Client: The target is a nucleotidyltransferase family protein from Clostridiaceae, possibly just one domain of it: MQLINQLKEKRNEIHRIAKLYGVVKLCLFGSVVREEDNENSDVDFLVEFEEGRTLFDLIRLKQDLESLLNKPVDVVTEKSLHPLLREKIEIEAVQI

The starting binder is a nanobody, numbered sequentially along its chain: EVQLVESGGGLVQAGGSLRLSCVASGITISGHTLAWYRQPPGNERDWVATIISSRGYYADSVKGRFTVSRDNAKNTLYLQMNSLEPEDTATYYCWDADIEIWGQGTLVTVSS

A model of the two together, with the target as the first chain:
Amino acid sequence: MQLINQLKEKRNEIHRIAKLYGVVKLCLFGSVVREEDNENSDVDFLVEFEEGRTLFDLIRLKQDLESLLNKPVDVVTEKSLHPLLREKIEIEAVQI
Amino acid sequence: EVQLVESGGGLVQAGGSLRLSCVASGITISGHTLAWYRQPPGNERDWVATIISSRGYYADSVKGRFTVSRDNAKNTLYLQMNSLEPEDTATYYCWDADIEIWGQGTLVTVSS
């Protein structure tokens, strides 16, 4: 079963964790969306936090998602990306 | 104290190569989103490259010439710069997007 499909099966749990840390928009990007992933690939999430959230929320979100998925997770925010890179990532990003 | 320290800059002739290093201390950068920026003399700081997980993303002006990588065991981010051109002259900075800190910069001068 492809990793993208495994993630979709866990969608409700992923969203519950994300909401706990104030995530208002949650997308996948990177190798899992391009179907270039392997057993060692990280799962890349593009997120938007509600106002008032800090780096602490990002770190906790990452840790909890890694625990849920039993895989390395990257959490990236739109505001931390240069606009040109953001455009490249948003083209491939898929809402989950 | 958390620091990012760049090194490897210098004077190089056009067509040459340099490898920049960014060593992190006070934190582990494994799993972080890391980037290189550059500030040409008298100009704004421009994005060069970002590494997310193991995948590099590049500004169009450097794609195919520059390669971003990391060595998590050495807590170090690298930028391999090939086929250097005079317009690549700038102070190069590393940036950790996860904790939002900048390095001090290393100067690269490319002469014709």

What does the site look like?

Consultant: The target offers hydrophobic residues such as F29, L55, V76 and L85, polar S80 and H82, and the acids D42, D44 and D74. The binder's framework residues Y37 and W47 lie against target H82, while its CDR2 places I52 against F29 and V76, and T50 and Y57 against L85. All structures and binding effects here are model predictions, and experiments might show something different.

Client: Taking each design against the incumbent, the best so far, what does G31L in CDR1 do?

Consultant: It is expected to hurt. Binder G31 only grazes target D74, and with leucine there is no reliable placement for the binder. A bulky hydrocarbon may fit poorly beside that acid.

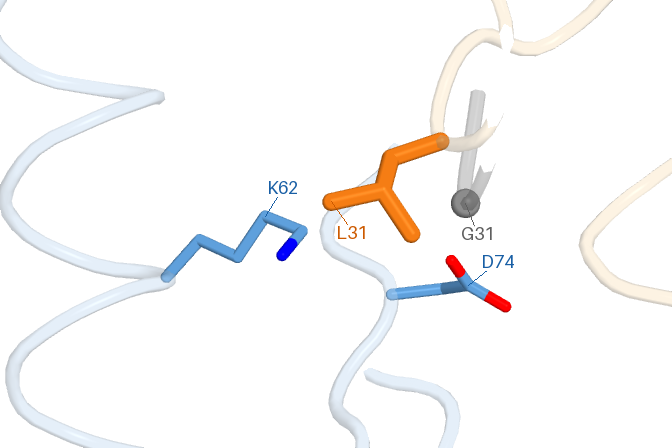
G31L near target K62 and D74, with the old side chain gray, the new one orange and target residues blue. These views use one predicted model apiece and draw its polar contacts as dashes; the description keeps to bonds found in a majority of the models.

Client: And A97G, in CDR3?

Consultant: The modelled interface improves greatly, making this the incumbent. Either residue merely brushes target S80, but binder H32 now meets target L55 and T33 meets S80, although W47 leaves target L84. Removing the methyl group probably lets the neighboring loops settle closer.

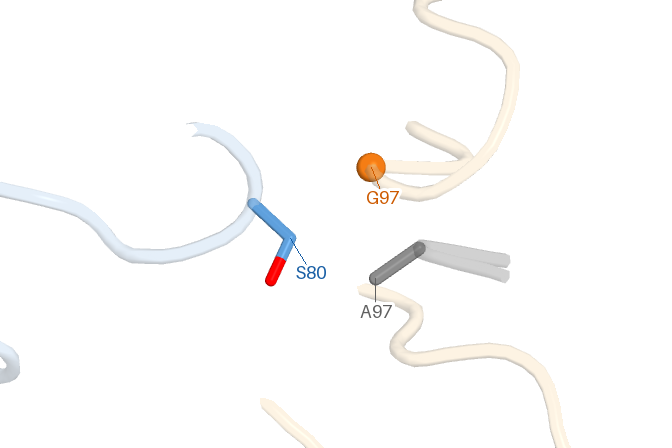
A97G beside target S80.

Client: What about S54R in CDR2?

Consultant: Predicted binding is essentially unchanged, so the incumbent stays. Neither serine nor arginine makes a lasting contact with the target in this setting.

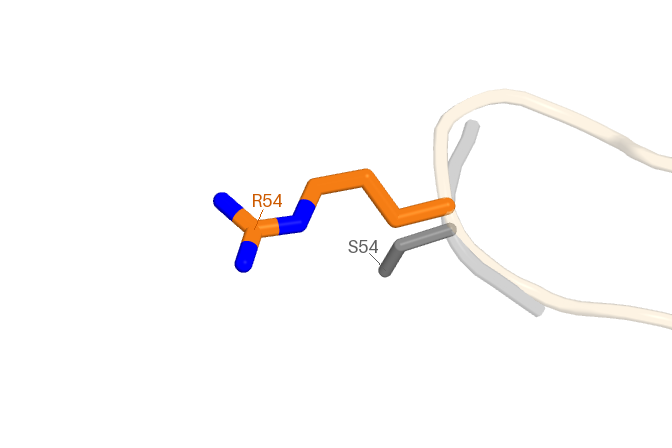
S54R, with no target residue close enough to draw.

Client: How do R55N, G97E and D98Q fare together?

Consultant: They bring a large predicted loss. Binder R55 forms salt bridges with target D44 and D74; asparagine instead hydrogen-bonds to R34, D44 and the S31 backbone. The pose shifts, Q98 has no steady partner, and the binder's H32 and T33 contacts disappear. New hydrogen bonds apparently cannot compensate, though no single replacement can be blamed.

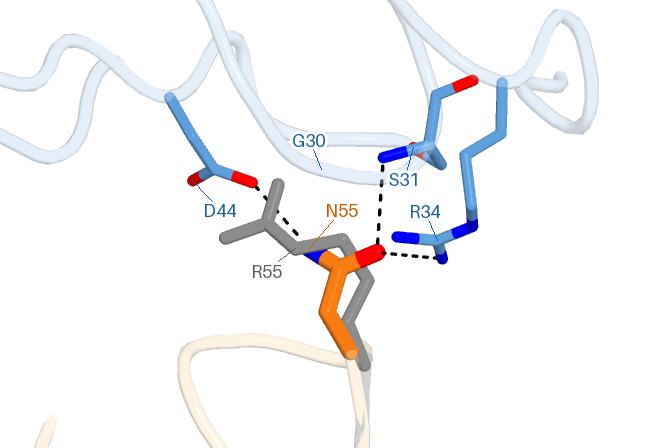
R55N near target G30, S31, R34 and D44, with the old binder laid onto the new pose.

Client: What happens with I27M, S53R and D98S?

Consultant: The modelled interaction gets much weaker. Binder S53 hydrogen-bonds to target D42, whereas arginine forms salt bridges with D42 and D74 but also approaches the positive K62. Binder residues 27 and 32 both lose touch with target L55, and S98 no longer brushes L58. Repulsion and lost packing may outweigh the new charge pairs.

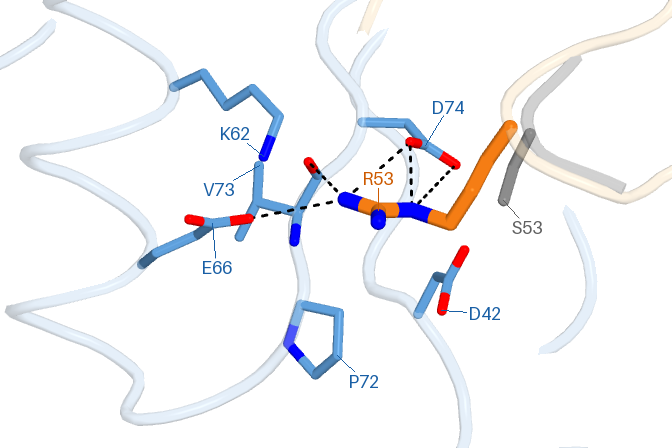
S53R among target D42, K62, E66, P72, V73 and D74.

Client: And S53L alone?

Consultant: That is predicted to diminish binding sharply, leaving no dependable pose. Leucine cannot reproduce serine's hydrogen bond to target D42, and probably crowds an acidic pocket with hydrocarbon.

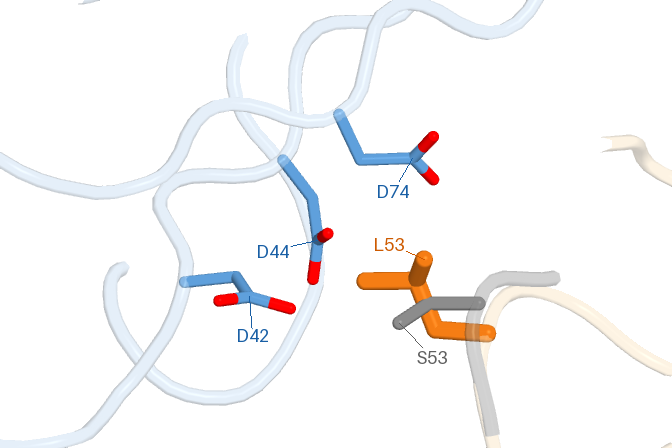
S53L near target D42, D44 and D74.

Client: What comes of T33G, R55H and Y57T?

Consultant: The modelled interface deteriorates badly. In the incumbent, these positions engage target S80, the D44 and D74 pair, and L85, respectively. Shortening all three leaves the binder's placement uncertain, plausibly because several supports go at once.

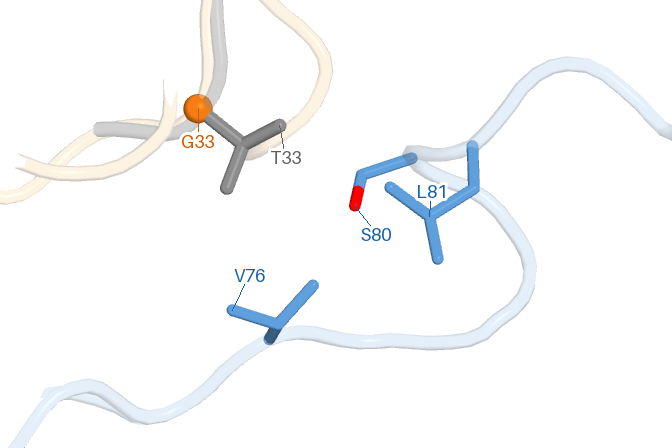
T33G near target V76, S80 and L81, with the variant laid onto the earlier design's pose.

Client: How about T33R with Y57N?

Consultant: Expect that to hurt considerably, with no clear docking arrangement. Arginine may be too long for threonine's place against target S80, and asparagine lacks the ring that covers target L85. Either could be responsible.

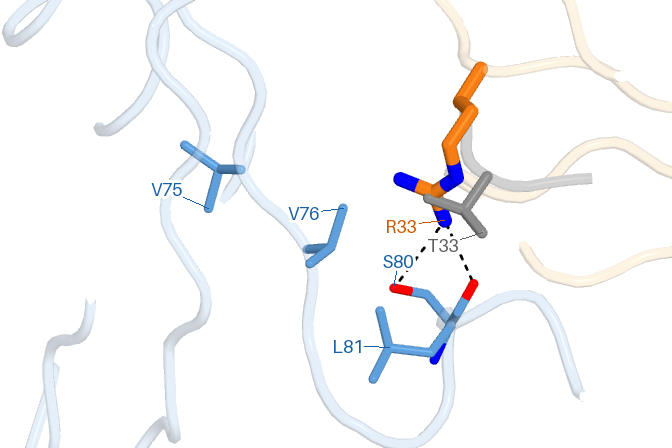
T33R near target V75, V76, S80 and L81.

Client: What does G97S do?

Consultant: It gives a large predicted loss. Serine adds a hydrogen bond to the backbone of target S80, yet binder H32 leaves L55 and T33 leaves S80. Those are the contacts that arrive with glycine, suggesting that even a small side chain here holds CDR1 away.

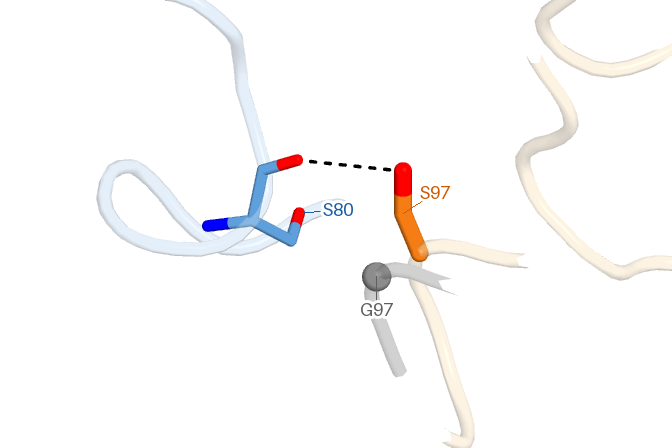
G97S beside target S80.

Client: And G97Y with I99V?

Consultant: The modelled interaction becomes far weaker, and no convincing pose emerges. Tyrosine puts a large ring where glycine skims target S80, while valine shortens a side chain resting on target L55. Crowding at binder position 97 would fit the serine result, but is not isolated here.

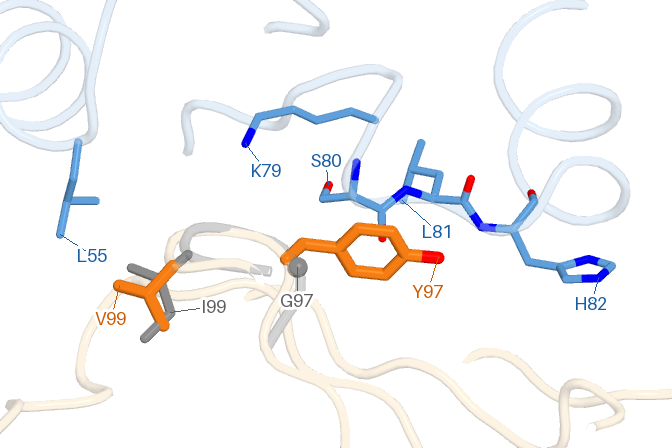
G97Y and I99V near target L55, K79, S80, L81 and H82, with the variant laid onto the earlier design's pose.

Client: Further along CDR3, what about E100W?

Consultant: It is predicted to diminish binding greatly. Binder E100 lightly touches target K79, and with tryptophan the complex cannot be placed reliably. So slight a contact hardly explains the result, though the ring's bulk may matter.

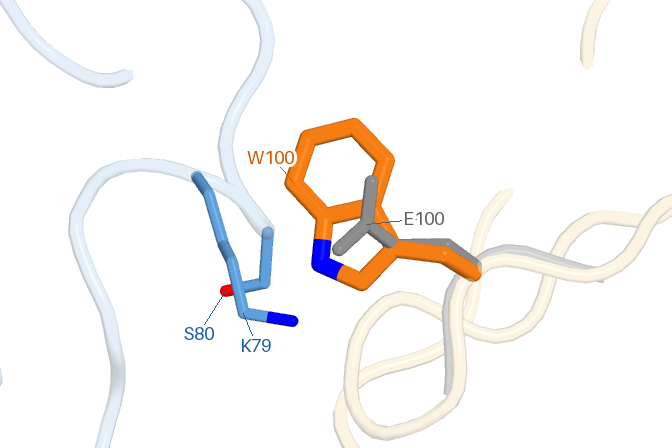
E100W near target K79 and S80, with the variant laid onto the earlier design's pose.

Client: What is the effect of R55D?

Consultant: The modelled interface deteriorates severely. Arginine's salt bridges to target D44 and D74 give way to a negative charge beside D44, and binder H32 loses target L55. This lone replacement suggests the acidic patch repels another acid.

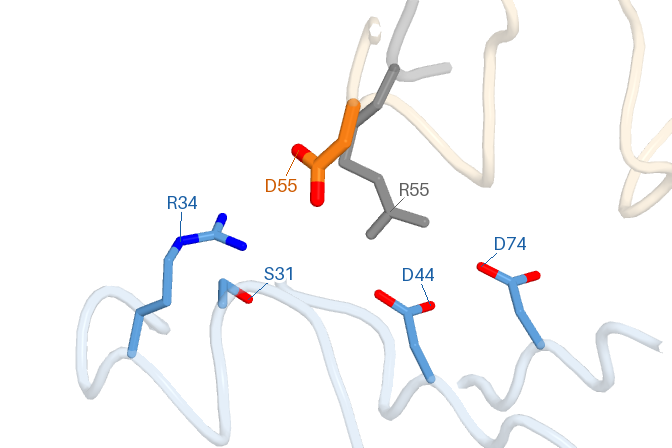
R55D among target S31, R34, D44 and D74.

Client: Suppose CDR2 takes I52M, S53N and R55Y.

Consultant: That is expected to hurt a great deal, and the binding geometry is unresolved. The design alters the packing against target F29 and V76, the hydrogen bond to D42 and the salt bridges to D44 and D74 together, so their effects cannot be separated.

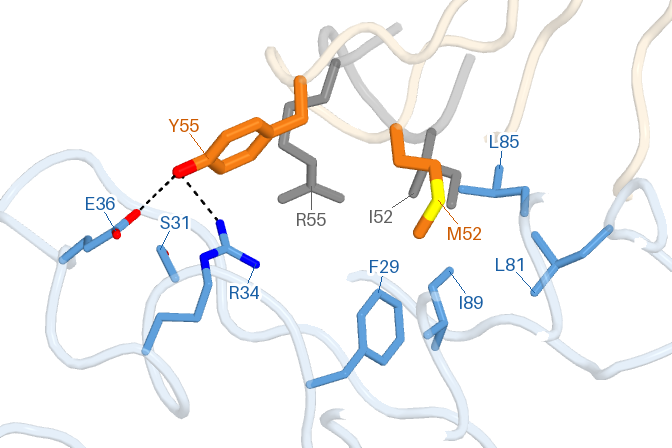
I52M and R55Y near target F29, S31, R34, E36, L81, L85 and I89.

Client: What about S30D with D98T?

Consultant: The modelled interface improves, and both replacements enter the incumbent. Binder D30 grazes target I59, where serine has no regular partner. T98 keeps aspartate's light contacts with target L55, L58 and S80. An uncharged side chain may suit those leucines better, but the contacts change too little to explain the gain.

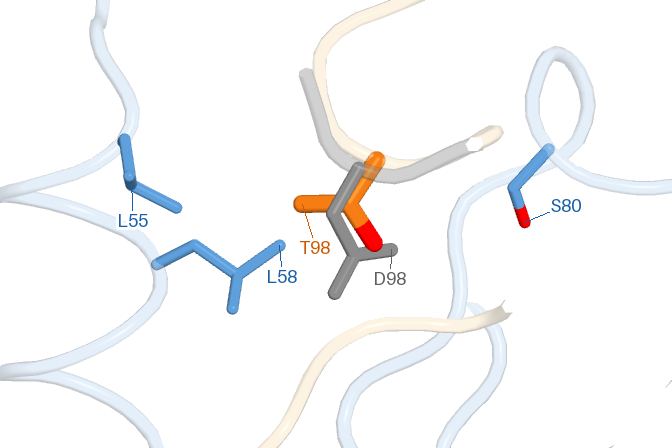
D98T near target L55, L58 and S80.

Client: How do S53N, G97A and I99V compare with that?

Consultant: They are a large predicted loss. N53 touches target D42 without serine's hydrogen bond, and binder R55 loses its bridge to D44. V99 still reaches target L55, but with alanine back at 97, the binder's H32 and T33 contacts vanish. That is consistent with a need for glycine there.

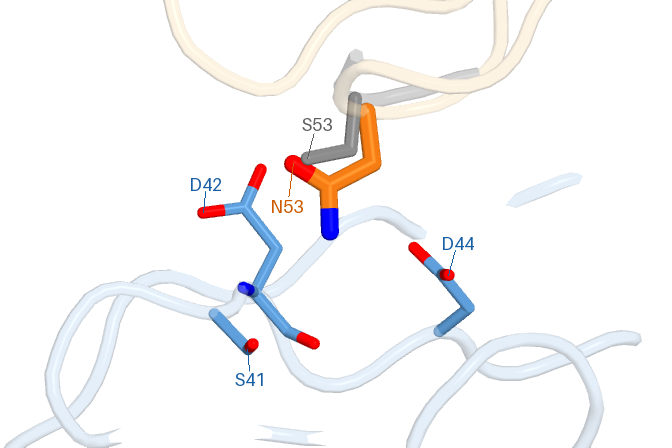
S53N near target S41, D42 and D44, with the old binder laid onto the new pose.

Client: And T50H, S53D and R55Y?

Consultant: The modelled interaction weakens drastically. H50 keeps threonine's contact with target L85, adds L81 and H82, and hydrogen-bonds to the S80 backbone. However, D53 faces the like charges of target D42 and D74, and Y55 makes no stable contact. The poor charge match probably swamps anything histidine offers.

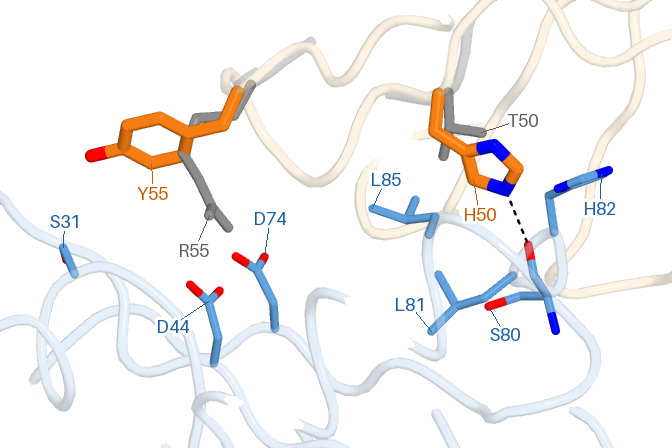
T50H and R55Y near target S31, D44, D74, S80, L81, H82 and L85.

Client: What follows from H32E, G97T and I99N?

Consultant: Binding is predicted to diminish steeply. Binder H32 and I99 both rest against target L55, and neither E32 nor N99 does. T97 presses against target S80, the pose moves, and binder I52 leaves D74 and V76. The leucine seems poorly served by these strongly polar side chains, although threonine may share the blame.

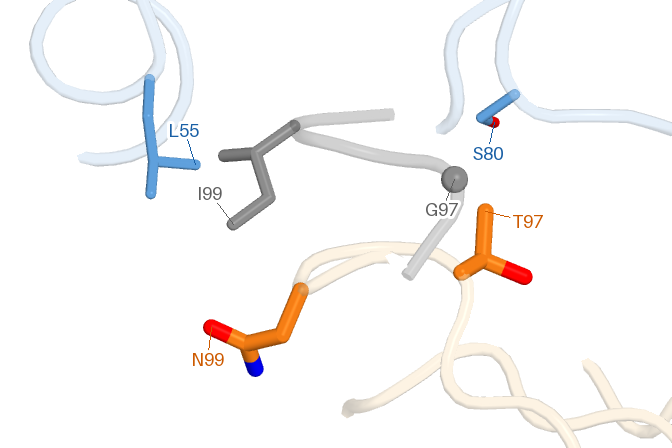
G97T and I99N near target L55 and S80.

Client: What of I52V, G97S and T98L?

Consultant: The modelled interface deteriorates greatly, with no trustworthy pose. Valine trims a side chain that lies against target F29, D74 and V76, while leucine adds bulk near L55 and L58. Since G97S alone is already costly, this says little about the other two.

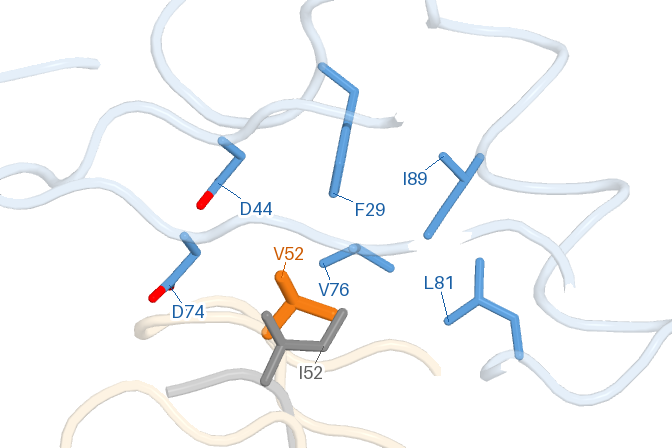
I52V near target F29, D44, D74, V76, L81 and I89.

Client: And S53G, S54R and E100D?

Consultant: Together they are predicted to boost binding, and all three are kept. Serine's hydrogen bond to target D42 goes, but G53 bonds through its backbone to D74. R54 forms a salt bridge with D42 and hydrogen-bonds to the N40 backbone. Binder W95 gains target S80, while D100 gives up K79 and R55 loses its D44 bridge. S54R alone makes no difference in the earlier incumbent, so glycine may help arginine reach the target, though that is not isolated.

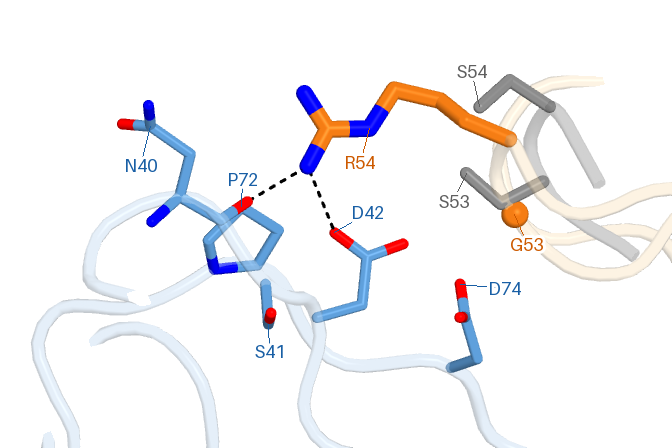
S53G and S54R near target N40, S41, D42, P72 and D74.

Client: Which design comes out best overall?

Consultant: That last one, carrying S30D, S53G, S54R, A97G, D98T and E100D. Its interface is confidently modelled, and it is a large predicted gain over the start: EVQLVESGGGLVQAGGSLRLSCVASGITIDGHTLAWYRQPPGNERDWVATIIGRRGYYADSVKGRFTVSRDNAKNTLYLQMNSLEPEDTATYYCWDGTIDIWGQGTLVTVSS

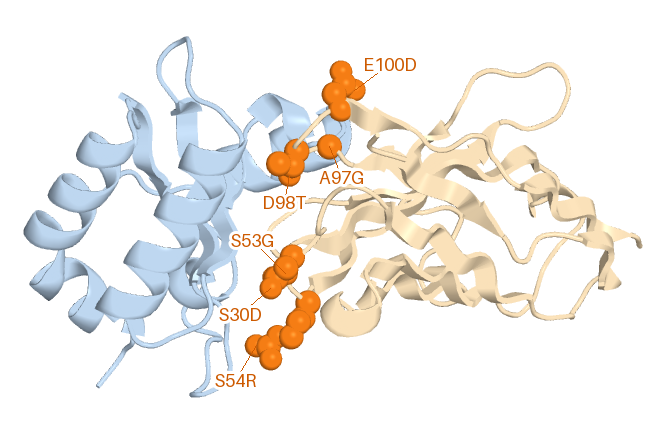
The whole final complex, target pale blue and binder pale orange, with side chains that differ from the start as orange spheres.

Client: So what does this target want from a binder?

Consultant: The predictions favor hydrophobic or aromatic cover at several spots: binder I27, H32 and I99 on target L55; Y37 and W47 on H82; W47, T50 and Y57 on L85; and I52 on F29 and V76. That rests mostly on contacts and combined replacements. Around target S80, they favor binder T33 and W95, with glycine at 97, the clearest single gain.

At the target's acidic patch, they favor binder G53 with a positive R54 reaching D42. Arginine stays at 55, where every design replacing it fares much worse, although it ends up near the like charge of target R34 and without its D44 bridge.

They disfavor any tested side chain at binder position 97, leucine at 31 or 53, tryptophan at 100, and acids facing the target's aspartates. Extra hydrogen bonds or salt bridges do not appear to pay when the packing around target L55 and S80 is lost.